User: My target is an NlpC/P60 domain-containing protein from Methylophilus.

Target sequence: MNKSVIRLAALMVSMLLCQCKSVAAPGDDKRWQNAYSYTQDQAMENQSAISGSWSEKVEEIMISALSLTGVDYKYGGRSPETGFDCSGFVQYVFKHAAQISLPPSARTISEMGDAVKREDLQPGDLVFFNTLRSAFSHVGIYVGNNQFIHAPRAGAKVRIESMDERYWRTRYNGAKRLEVEASQ

Starting minibinder: MSRRSRRRINFLTEFVLRLQDEDPEEAVERIRREAEEDGWSEEDIEEMVAGMREMLEDRRRRRQ

Folding the sequences together gives this model.
């Protein structure tokens, strides 16, 4: 029981060390000023959504997914009010943050997009697992640092877990990238 | 995704991870201090903290 809590704490420490430090030069603060300006433009109007760069869609996907942490798992669930199952969570996030309608199951979602190698994972990529003795039976959203966010199972809540944990590592089925084409 | 967007997402990801194990208010204050140390403007920090607090309020409502 307590081993999962201990591993989560160790992962948090490792994530801080990986995030921290000397990688972020002081000059990057000026780039945050540019991101701030973009955020203000989005709040005042939605021109960025129309121009639709995949980078901007990924940011919206990530914010949406992260803000849904703590929502209960519900078998067949597809909304924050009812709770989510794994595909319902992903479906909801992509529909509301990126205006992409996904099919209702992990397996059918896994048939979309372009395959992504494990070493090429980027935030917003979909990661798939075999949790029901069937390939592509579980899906989550990659959030960086070998971590993903998902609705895991009955009795649990939407949360971040590590792909390096033995359970997920041994069940990994690959990843897909759903790059948004600009609508005409 | 831009480098700046990745930094913002990293802070929000850390906040979410801390919520899994820590008191929500301690998590907010820790993220605030880390953003200050990382050189964020006060305006950007306040916006992020407001978003985090809205997330906490939504969680409270979902508990009934």
């Amino acid at each position: 029981m307590n081993k999962s809590v201990i591993r989560l704490a160790a992962l948090m420490v490792s994530m801080l060390l990986c995030q921290c430090k000397s990688v972020a030069a002081p000059g990057d603060d000026k780039r945050w000023q540019n991101a701030y300006s973009y955020t203000q433009d989005q709040a005042m109007e939605n021109q960025s959504a129309i121009s639709g760069s995949w980078s901007e869609k990924v940011e919206e996907i990530m914010i949406s997914a992260l803000s849904l942490t703590g929502v209960d798992y519900k078998y067949g669930g597809r909304s924050p009010e009812t709770g989510f199952d794994c595909s319902g969570f992903v479906q909801y996030v992509f529909k509301h943050a990126a205006q992409i309608s996904l099919p209702p199951s992990a397996r059918t979602i896994s048939e979309m997009g372009d395959a992504v190698k494990r070493e090429d994972l980027q935030p917003g990529d979909l990661v798939f697992f075999n949790t029901l003795r069937s390939a592509f039976s579980h899906v989550g959203i990659y959030v960086g640092n070998n971590q993903f966010i998902h609705a895991p199972r009955a009795g649990a809540k939407v949360r971040i877990e590590s792909m390096d944990e033995r359970y997920w590592r041994t069940r990994y089925n690959g990843a897909k990238r759903l790059e948004v084409e600009a609508s005409q | 995704m831009s480098r700046r967007s990745r930094r913002r997402i990293n802070f929000l990801t850390e906040f979410v991870l801390r919520l899994q194990d820590e008191d929500p208010e301690e998590a907010v204050e820790r993220i605030r201090r880390e953003a200050e140390e990382d050189g964020w403007s006060e305006e950007d920090i306040e916006e992020m903290v407001a978003g985090m607090r809205e997330m906490l309020e939504d969680r409270r409502r979902r508990r009934q």

How does this design sit?

Model: All structures and binding outcomes here are computed predictions, not laboratory measurements. In the binder's first helix, Ile9, Val16 and Leu17 cover target Met62, Leu66, Thr69 and Ile160, while Ser5 hydrogen-bonds to target Glu59. Just before that helix, Met1 meets target Ser55 and Pro123. From the third helix, Met55 rests on target Leu66 and Ser67, Arg59 and Arg62 hydrogen-bond to target Thr69, and Arg62 also touches target Val71.

User: Taking this binder as the reference until a variant outranks it, what does the substitution p.Asp21Trp do?

Model: Asp21, in the first helix, has no lasting target contact. Predicted binding is essentially unchanged. Tryptophan finds no partner either, so its large surface presumably goes unused.

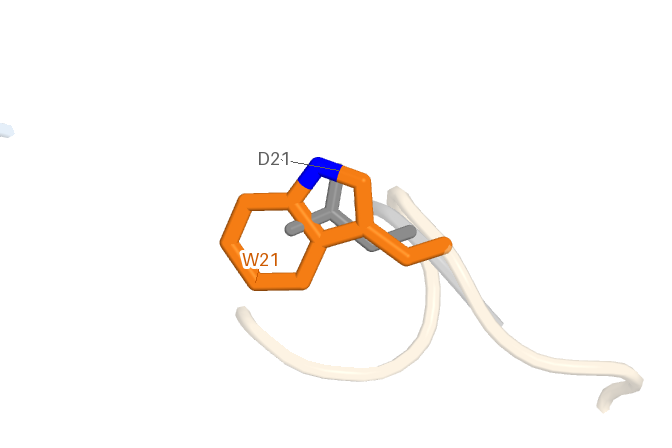
The p.Asp21Trp site, with the old side chain gray and the new orange; target residues, blue in close-ups, are too distant to appear. These views use one predicted model apiece and draw its polar contacts as dashes; some don't hold up in repeat predictions, and the text doesn't count them.

User: And p.Thr13Val?

Model: Thr13, in the first helix, only grazes target Leu66, Val143, Gln147 and Ile160. The variant ranks higher and becomes the reference. Valine settles against target Leu66 and Val143; exchanging a hydroxyl for a methyl probably suits this nonpolar patch without adding bulk.

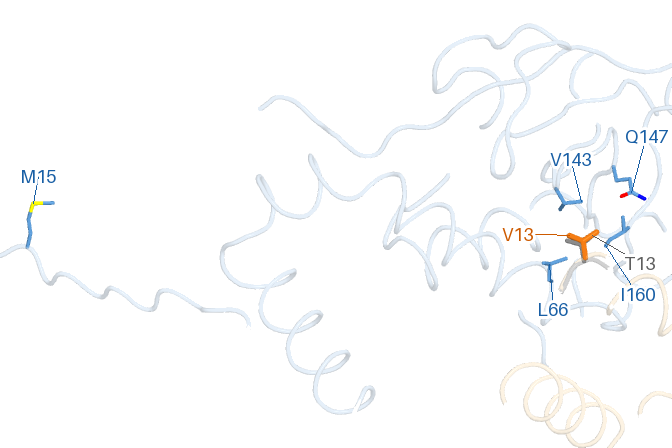
Substitution p.Thr13Val with target Leu66, Val143, Gln147 and Ile160.

User: What about p.Met1Ala?

Model: The terminal Met1 lies against target Val58, Glu59 and Pro123, with a backbone hydrogen bond to target Ser55. Predicted binding is reduced. Alanine keeps none of these contacts, suggesting that the long side chain anchors this end.

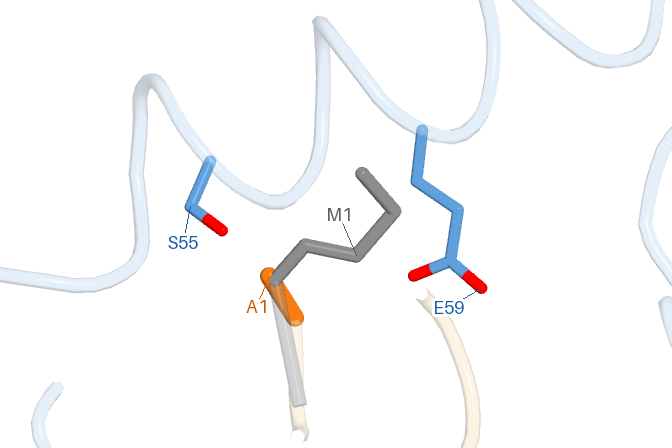
Substitution p.Met1Ala with target Ser55 and Glu59.

User: How does p.Met55Ile fare?

Model: Met55 touches target Leu66 and Ser67 from the third helix. This variant is predicted to bind more tightly and is carried forward. Isoleucine keeps both partners, and binder Ile9, Glu54 and Asp58 gain contacts with target Pro123, Ile63 and Ser67, respectively. The shorter, branched side chain may seat the helices better.

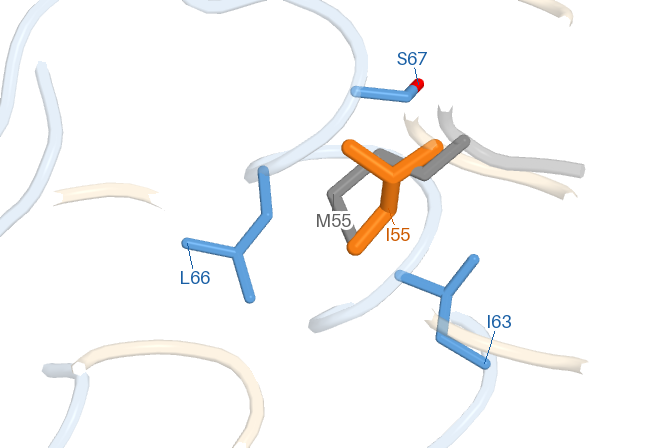
Substitution p.Met55Ile with target Ile63, Leu66 and Ser67.

User: What happens with p.Arg6Trp?

Model: Arg6, early in the first helix, has no consistent target partner. The variant ranks far lower. Tryptophan reaches target Gln122 and Pro123, but binder Met1 loses that proline, so the ring may displace a more useful contact.

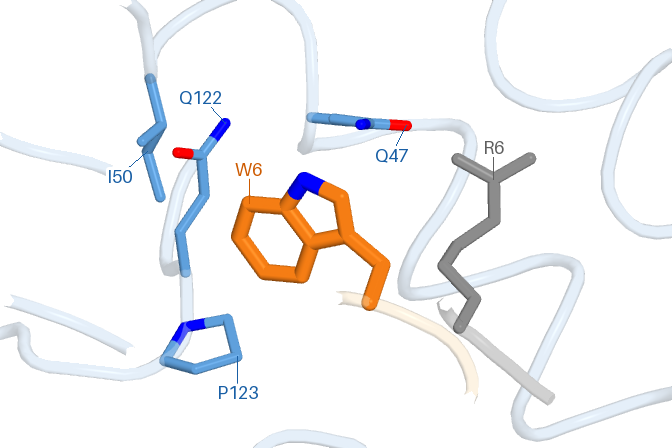
Substitution p.Arg6Trp with target Gln122 and Pro123.

User: And p.Arg7Val/p.Glu43Leu?

Model: Neither Arg7 in the first helix nor Glu43 in the third engages the target. By the model, this variant is less likely to bind. The replacements make no steady contact either, leaving the decline unexplained.

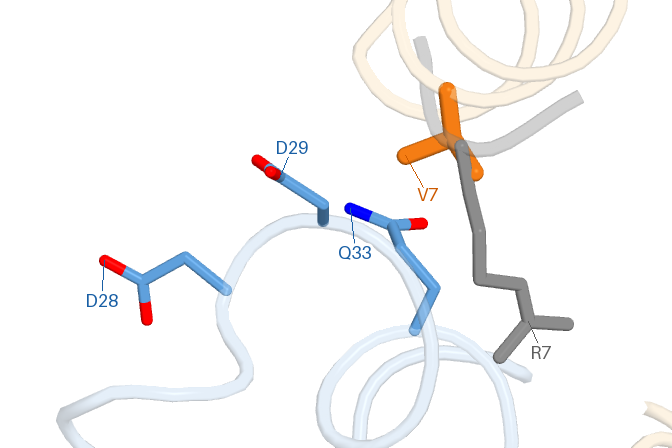
Substitution p.Arg7Val with target Asp28, Asp29 and Gln33.

User: What does p.Arg6Phe do?

Model: The reference still has Arg6, without a stable target contact. Predicted binding is reduced. Phenylalanine meets target Gln122 and Pro123, as tryptophan does. Both rings shift the pose, perhaps at a cost greater than their new contacts repay.

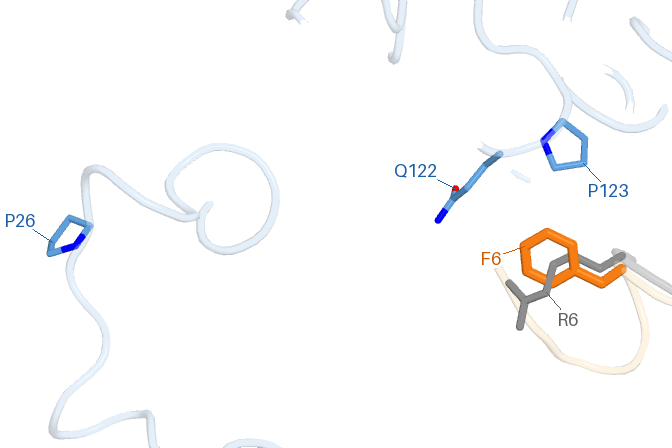
Substitution p.Arg6Phe with target Pro26, Gln122 and Pro123.

User: How about p.Leu17Asn?

Model: Leu17, in the first helix, leans on target Ile160. The variant ranks about level, so leucine stays. Asparagine hydrogen-bonds to target Gln147, which may offset the lost nonpolar contact.

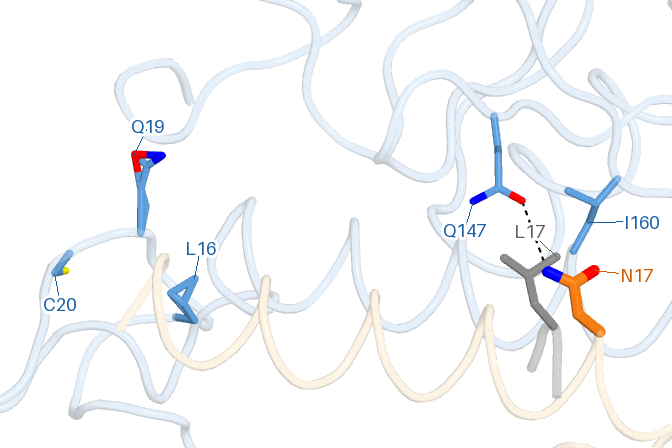
Substitution p.Leu17Asn with target Gln147 and Ile160.

User: And p.Ser2Ile/p.Glu47Asn?

Model: Ser2, in the opening loop, has no regular partner, while third-helix Glu47 sits near the similarly charged target Glu59. Predicted binding hardly changes. Isoleucine touches target Ser51 and asparagine removes the like-charge pairing, yet together they bring no evident benefit.

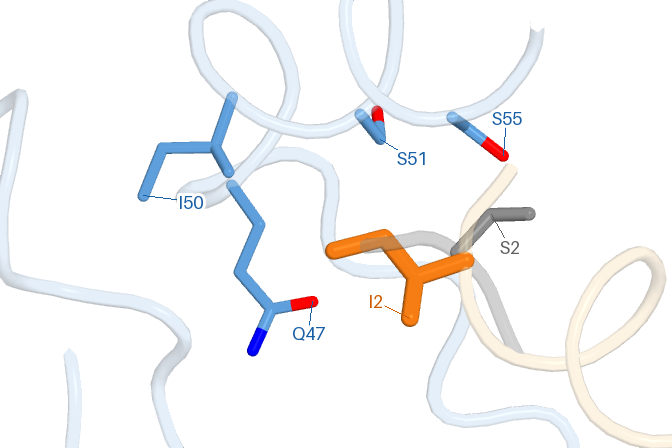
Substitution p.Ser2Ile with target Gln47, Ile50, Ser51 and Ser55.

User: What comes of p.Arg3Leu/p.Ser5Lys?

Model: In the first helix, Arg3 makes no lasting contact, and Ser5 now just brushes target Ser55 and Glu59. The ranking stays about the same. Leucine remains unengaged, while lysine touches target Ser55 and forms a salt bridge with Glu59. Competition from water may limit that bridge's value.

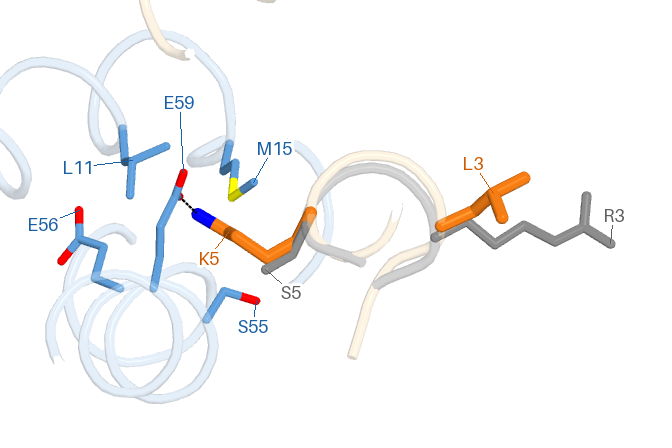
Substitutions p.Arg3Leu/p.Ser5Lys with target Ser55, Glu56 and Glu59.

User: What about p.Val16Ile?

Model: Val16, in the first helix, sits against target Leu66 and Thr69. The variant is predicted to bind much more weakly. Isoleucine adds target Ile160, but binder Glu54, Ile55 and Asp58 lose their respective contacts with target Ile63, Leu66 and Ser67. One extra carbon may be enough to lever the third helix away.

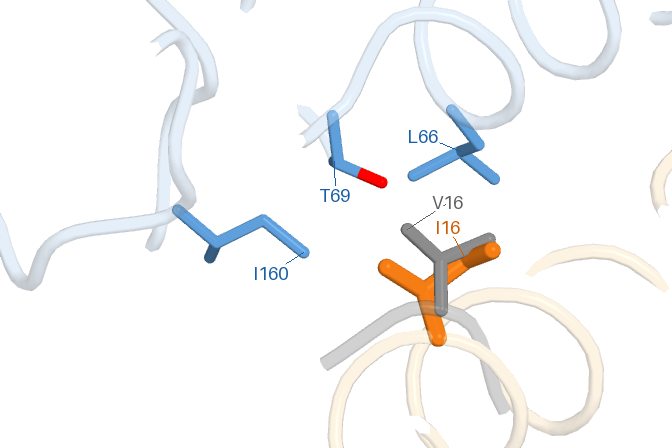
Substitution p.Val16Ile with target Leu66, Thr69 and Ile160.

User: And p.Val16Met/p.Asp44Val?

Model: Val16 touches target Leu66 and Thr69; third-helix Asp44 has no steady partner. This variant ranks far lower. It cannot be placed reliably, so its contacts are unknown. Crowding at binder position 16 would fit the isoleucine result, but the two substitutions cannot be separated.

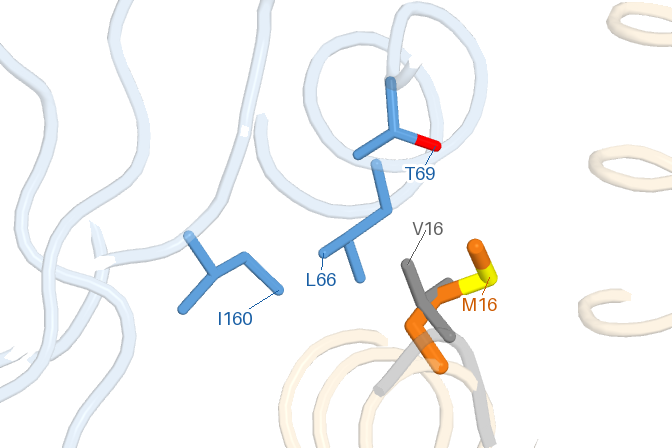
Substitution p.Val16Met, overlaid on the reference pose, with target Leu66, Thr69 and Ile160.

User: How does p.Arg8Ala fare?

Model: In the reference, first-helix Arg8 forms a salt bridge with target Glu59. Predicted binding is sharply reduced. Alanine makes no lasting contact, and binder Glu54, Ile55 and Asp58 again lose target Ile63, Leu66 and Ser67. The charge pair probably helps orient the whole binder.

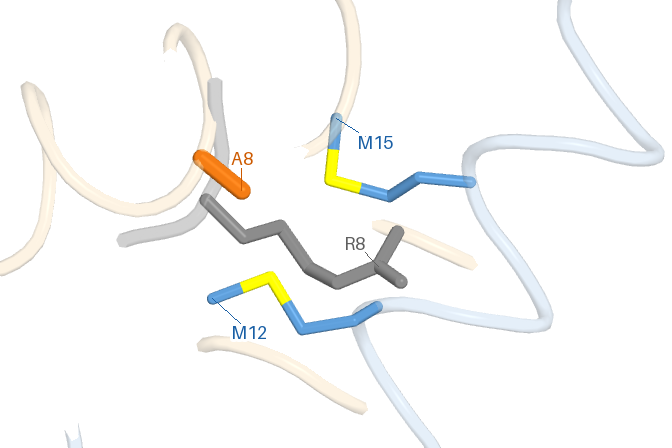
Substitution p.Arg8Ala with target Met12 and Met15.

User: What does p.Leu17Ile/p.Gln20Met do?

Model: Leu17 contacts target Ile160, while Gln20, a helical turn later, has no stable partner. The variant ranks lower. Isoleucine only skims target Gln147 and Ile160, and methionine stays unengaged. Looser packing may contribute, though neither substitution is tested alone.

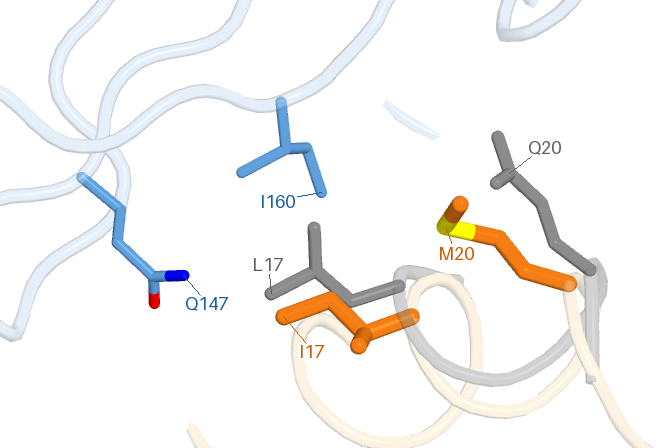
Substitutions p.Leu17Ile/p.Gln20Met with target Gln147 and Ile160.

User: And p.Arg4Trp?

Model: Arg4, in the first helix, has no persistent target contact. The model finds this variant less likely to bind. The pose moves but tryptophan gains no partner, so the contacts offer no explanation.

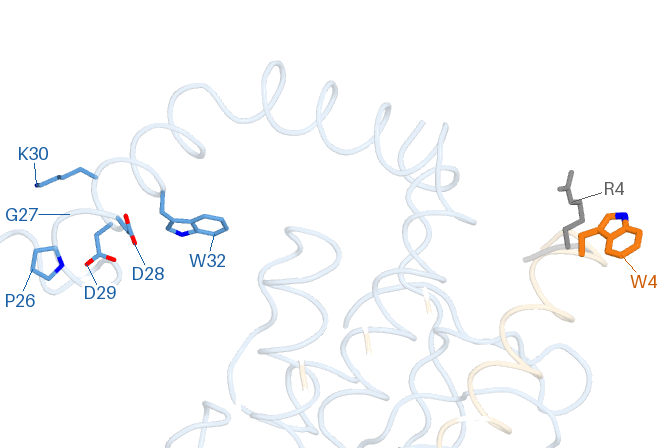
Substitution p.Arg4Trp with target Asp28, Asp29, Lys30 and Trp32.

User: What happens with p.Arg62Tyr?

Model: Arg62, late in the third helix, now hydrogen-bonds to the backbone of target Ser67 and touches target Leu68. Predicted binding is improved, making this the reference. Tyrosine gives up that hydrogen bond but lies against target Leu68 and Pro80, a nonpolar surface that plausibly suits its ring.

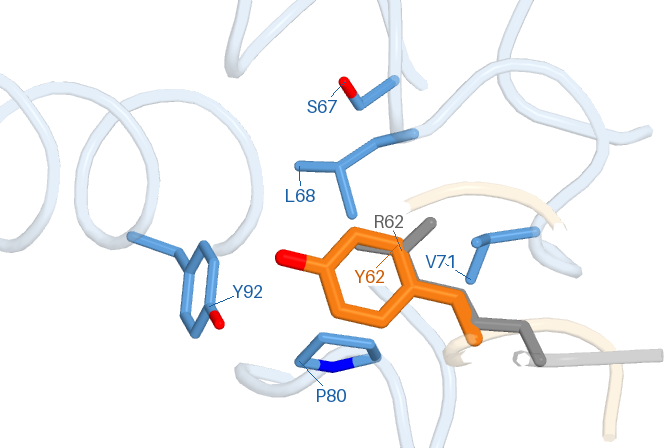
Substitution p.Arg62Tyr with target Ser67, Leu68, Val71 and Pro80.

User: How about p.Leu17Val?

Model: Leu17 still rests on target Ile160. The variant is predicted to bind more weakly. Valine scarcely reaches target Gln147 and Ile160, apparently supplying neither leucine's packing nor asparagine's hydrogen bond.

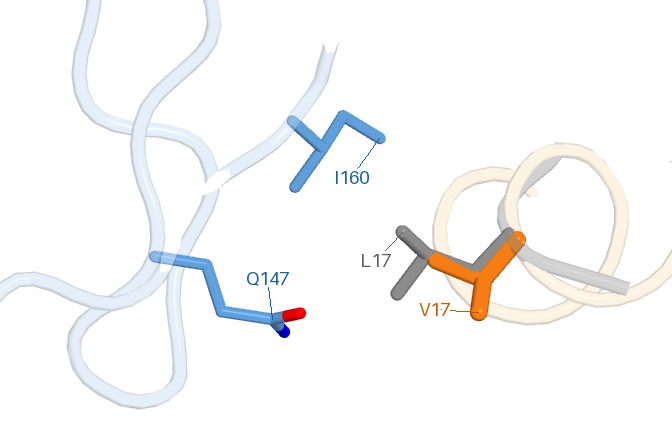
Substitution p.Leu17Val with target Gln147 and Ile160.

User: And p.Arg59Ile/p.Arg63Gln?

Model: Third-helix Arg59 touches target Ser67 and hydrogen-bonds to target Thr69; Arg63, in the binder's tail, meets target Gly70. The variant ranks higher and becomes the reference. Isoleucine lies against target Ser67 and Thr69, while glutamine has no steady partner. Binder Val16 gains target Ile160, though binder Ile9 and Glu54 lose target Glu59 and Ile63. Compact packing by isoleucine may help, but the credit belongs to the pair.

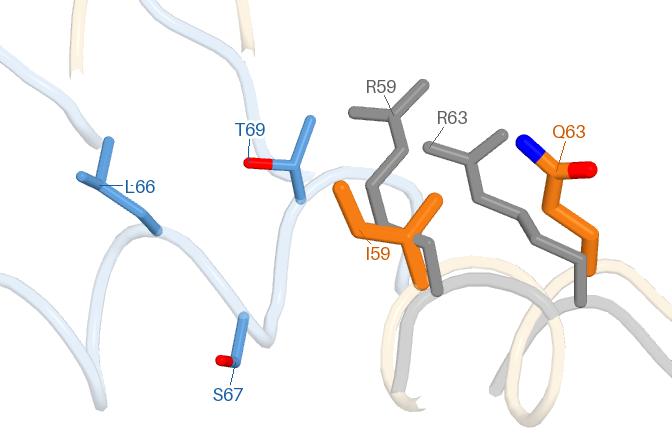
Substitutions p.Arg59Ile/p.Arg63Gln with target Leu66, Ser67 and Thr69.

User: Which design ranks highest overall?

Model: The one carrying p.Thr13Val/p.Met55Ile/p.Arg59Ile/p.Arg62Tyr/p.Arg63Gln. It ranks far higher than the start, and its interface is confidently predicted.

Final sequence: MSRRSRRRINFLVEFVLRLQDEDPEEAVERIRREAEEDGWSEEDIEEMVAGMREILEDIRRYQQ

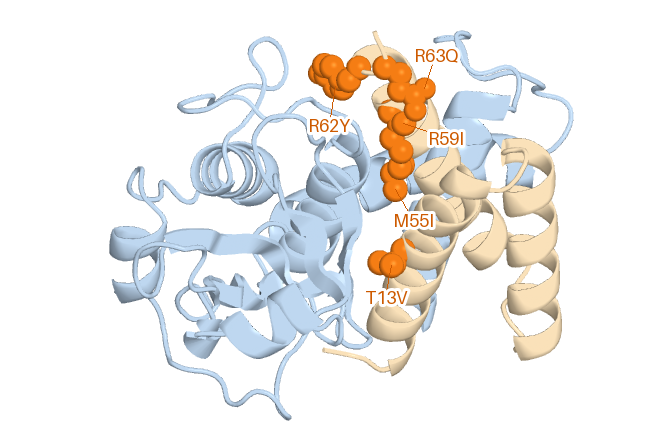
The final complex, with the target pale blue, the binder pale orange and side chains that differ from the start as orange spheres.

User: What does this target want from a binder?

Model: The predictions favor a closely fitted nonpolar face around target Leu66. In the binder's first helix, Ile9 covers target Met62 and Pro123, valines suit positions 13 and 16, and position 17 accepts leucine for packing or asparagine for hydrogen bonding. In the third, they favor Ile55 against target Ile63 and Leu66, and aromatic Tyr62 against target Leu68, Val71 and Pro80. Between these, binder Asp58 hydrogen-bonds to target Ser67, and Ile59, favored together with Gln63, covers target Ser67 and Thr69. At the binder's other end, they favor keeping the long Met1 side chain and the positive Arg8 opposite target Glu59.

On the binder, the predictions argue against extra bulk at 16, beta-branched residues at 17, aromatic rings at 6, and the hydrophobic replacements tried for Arg4 and the Arg7/Glu43 pair. An added contact is best judged by what happens across the rest of the interface.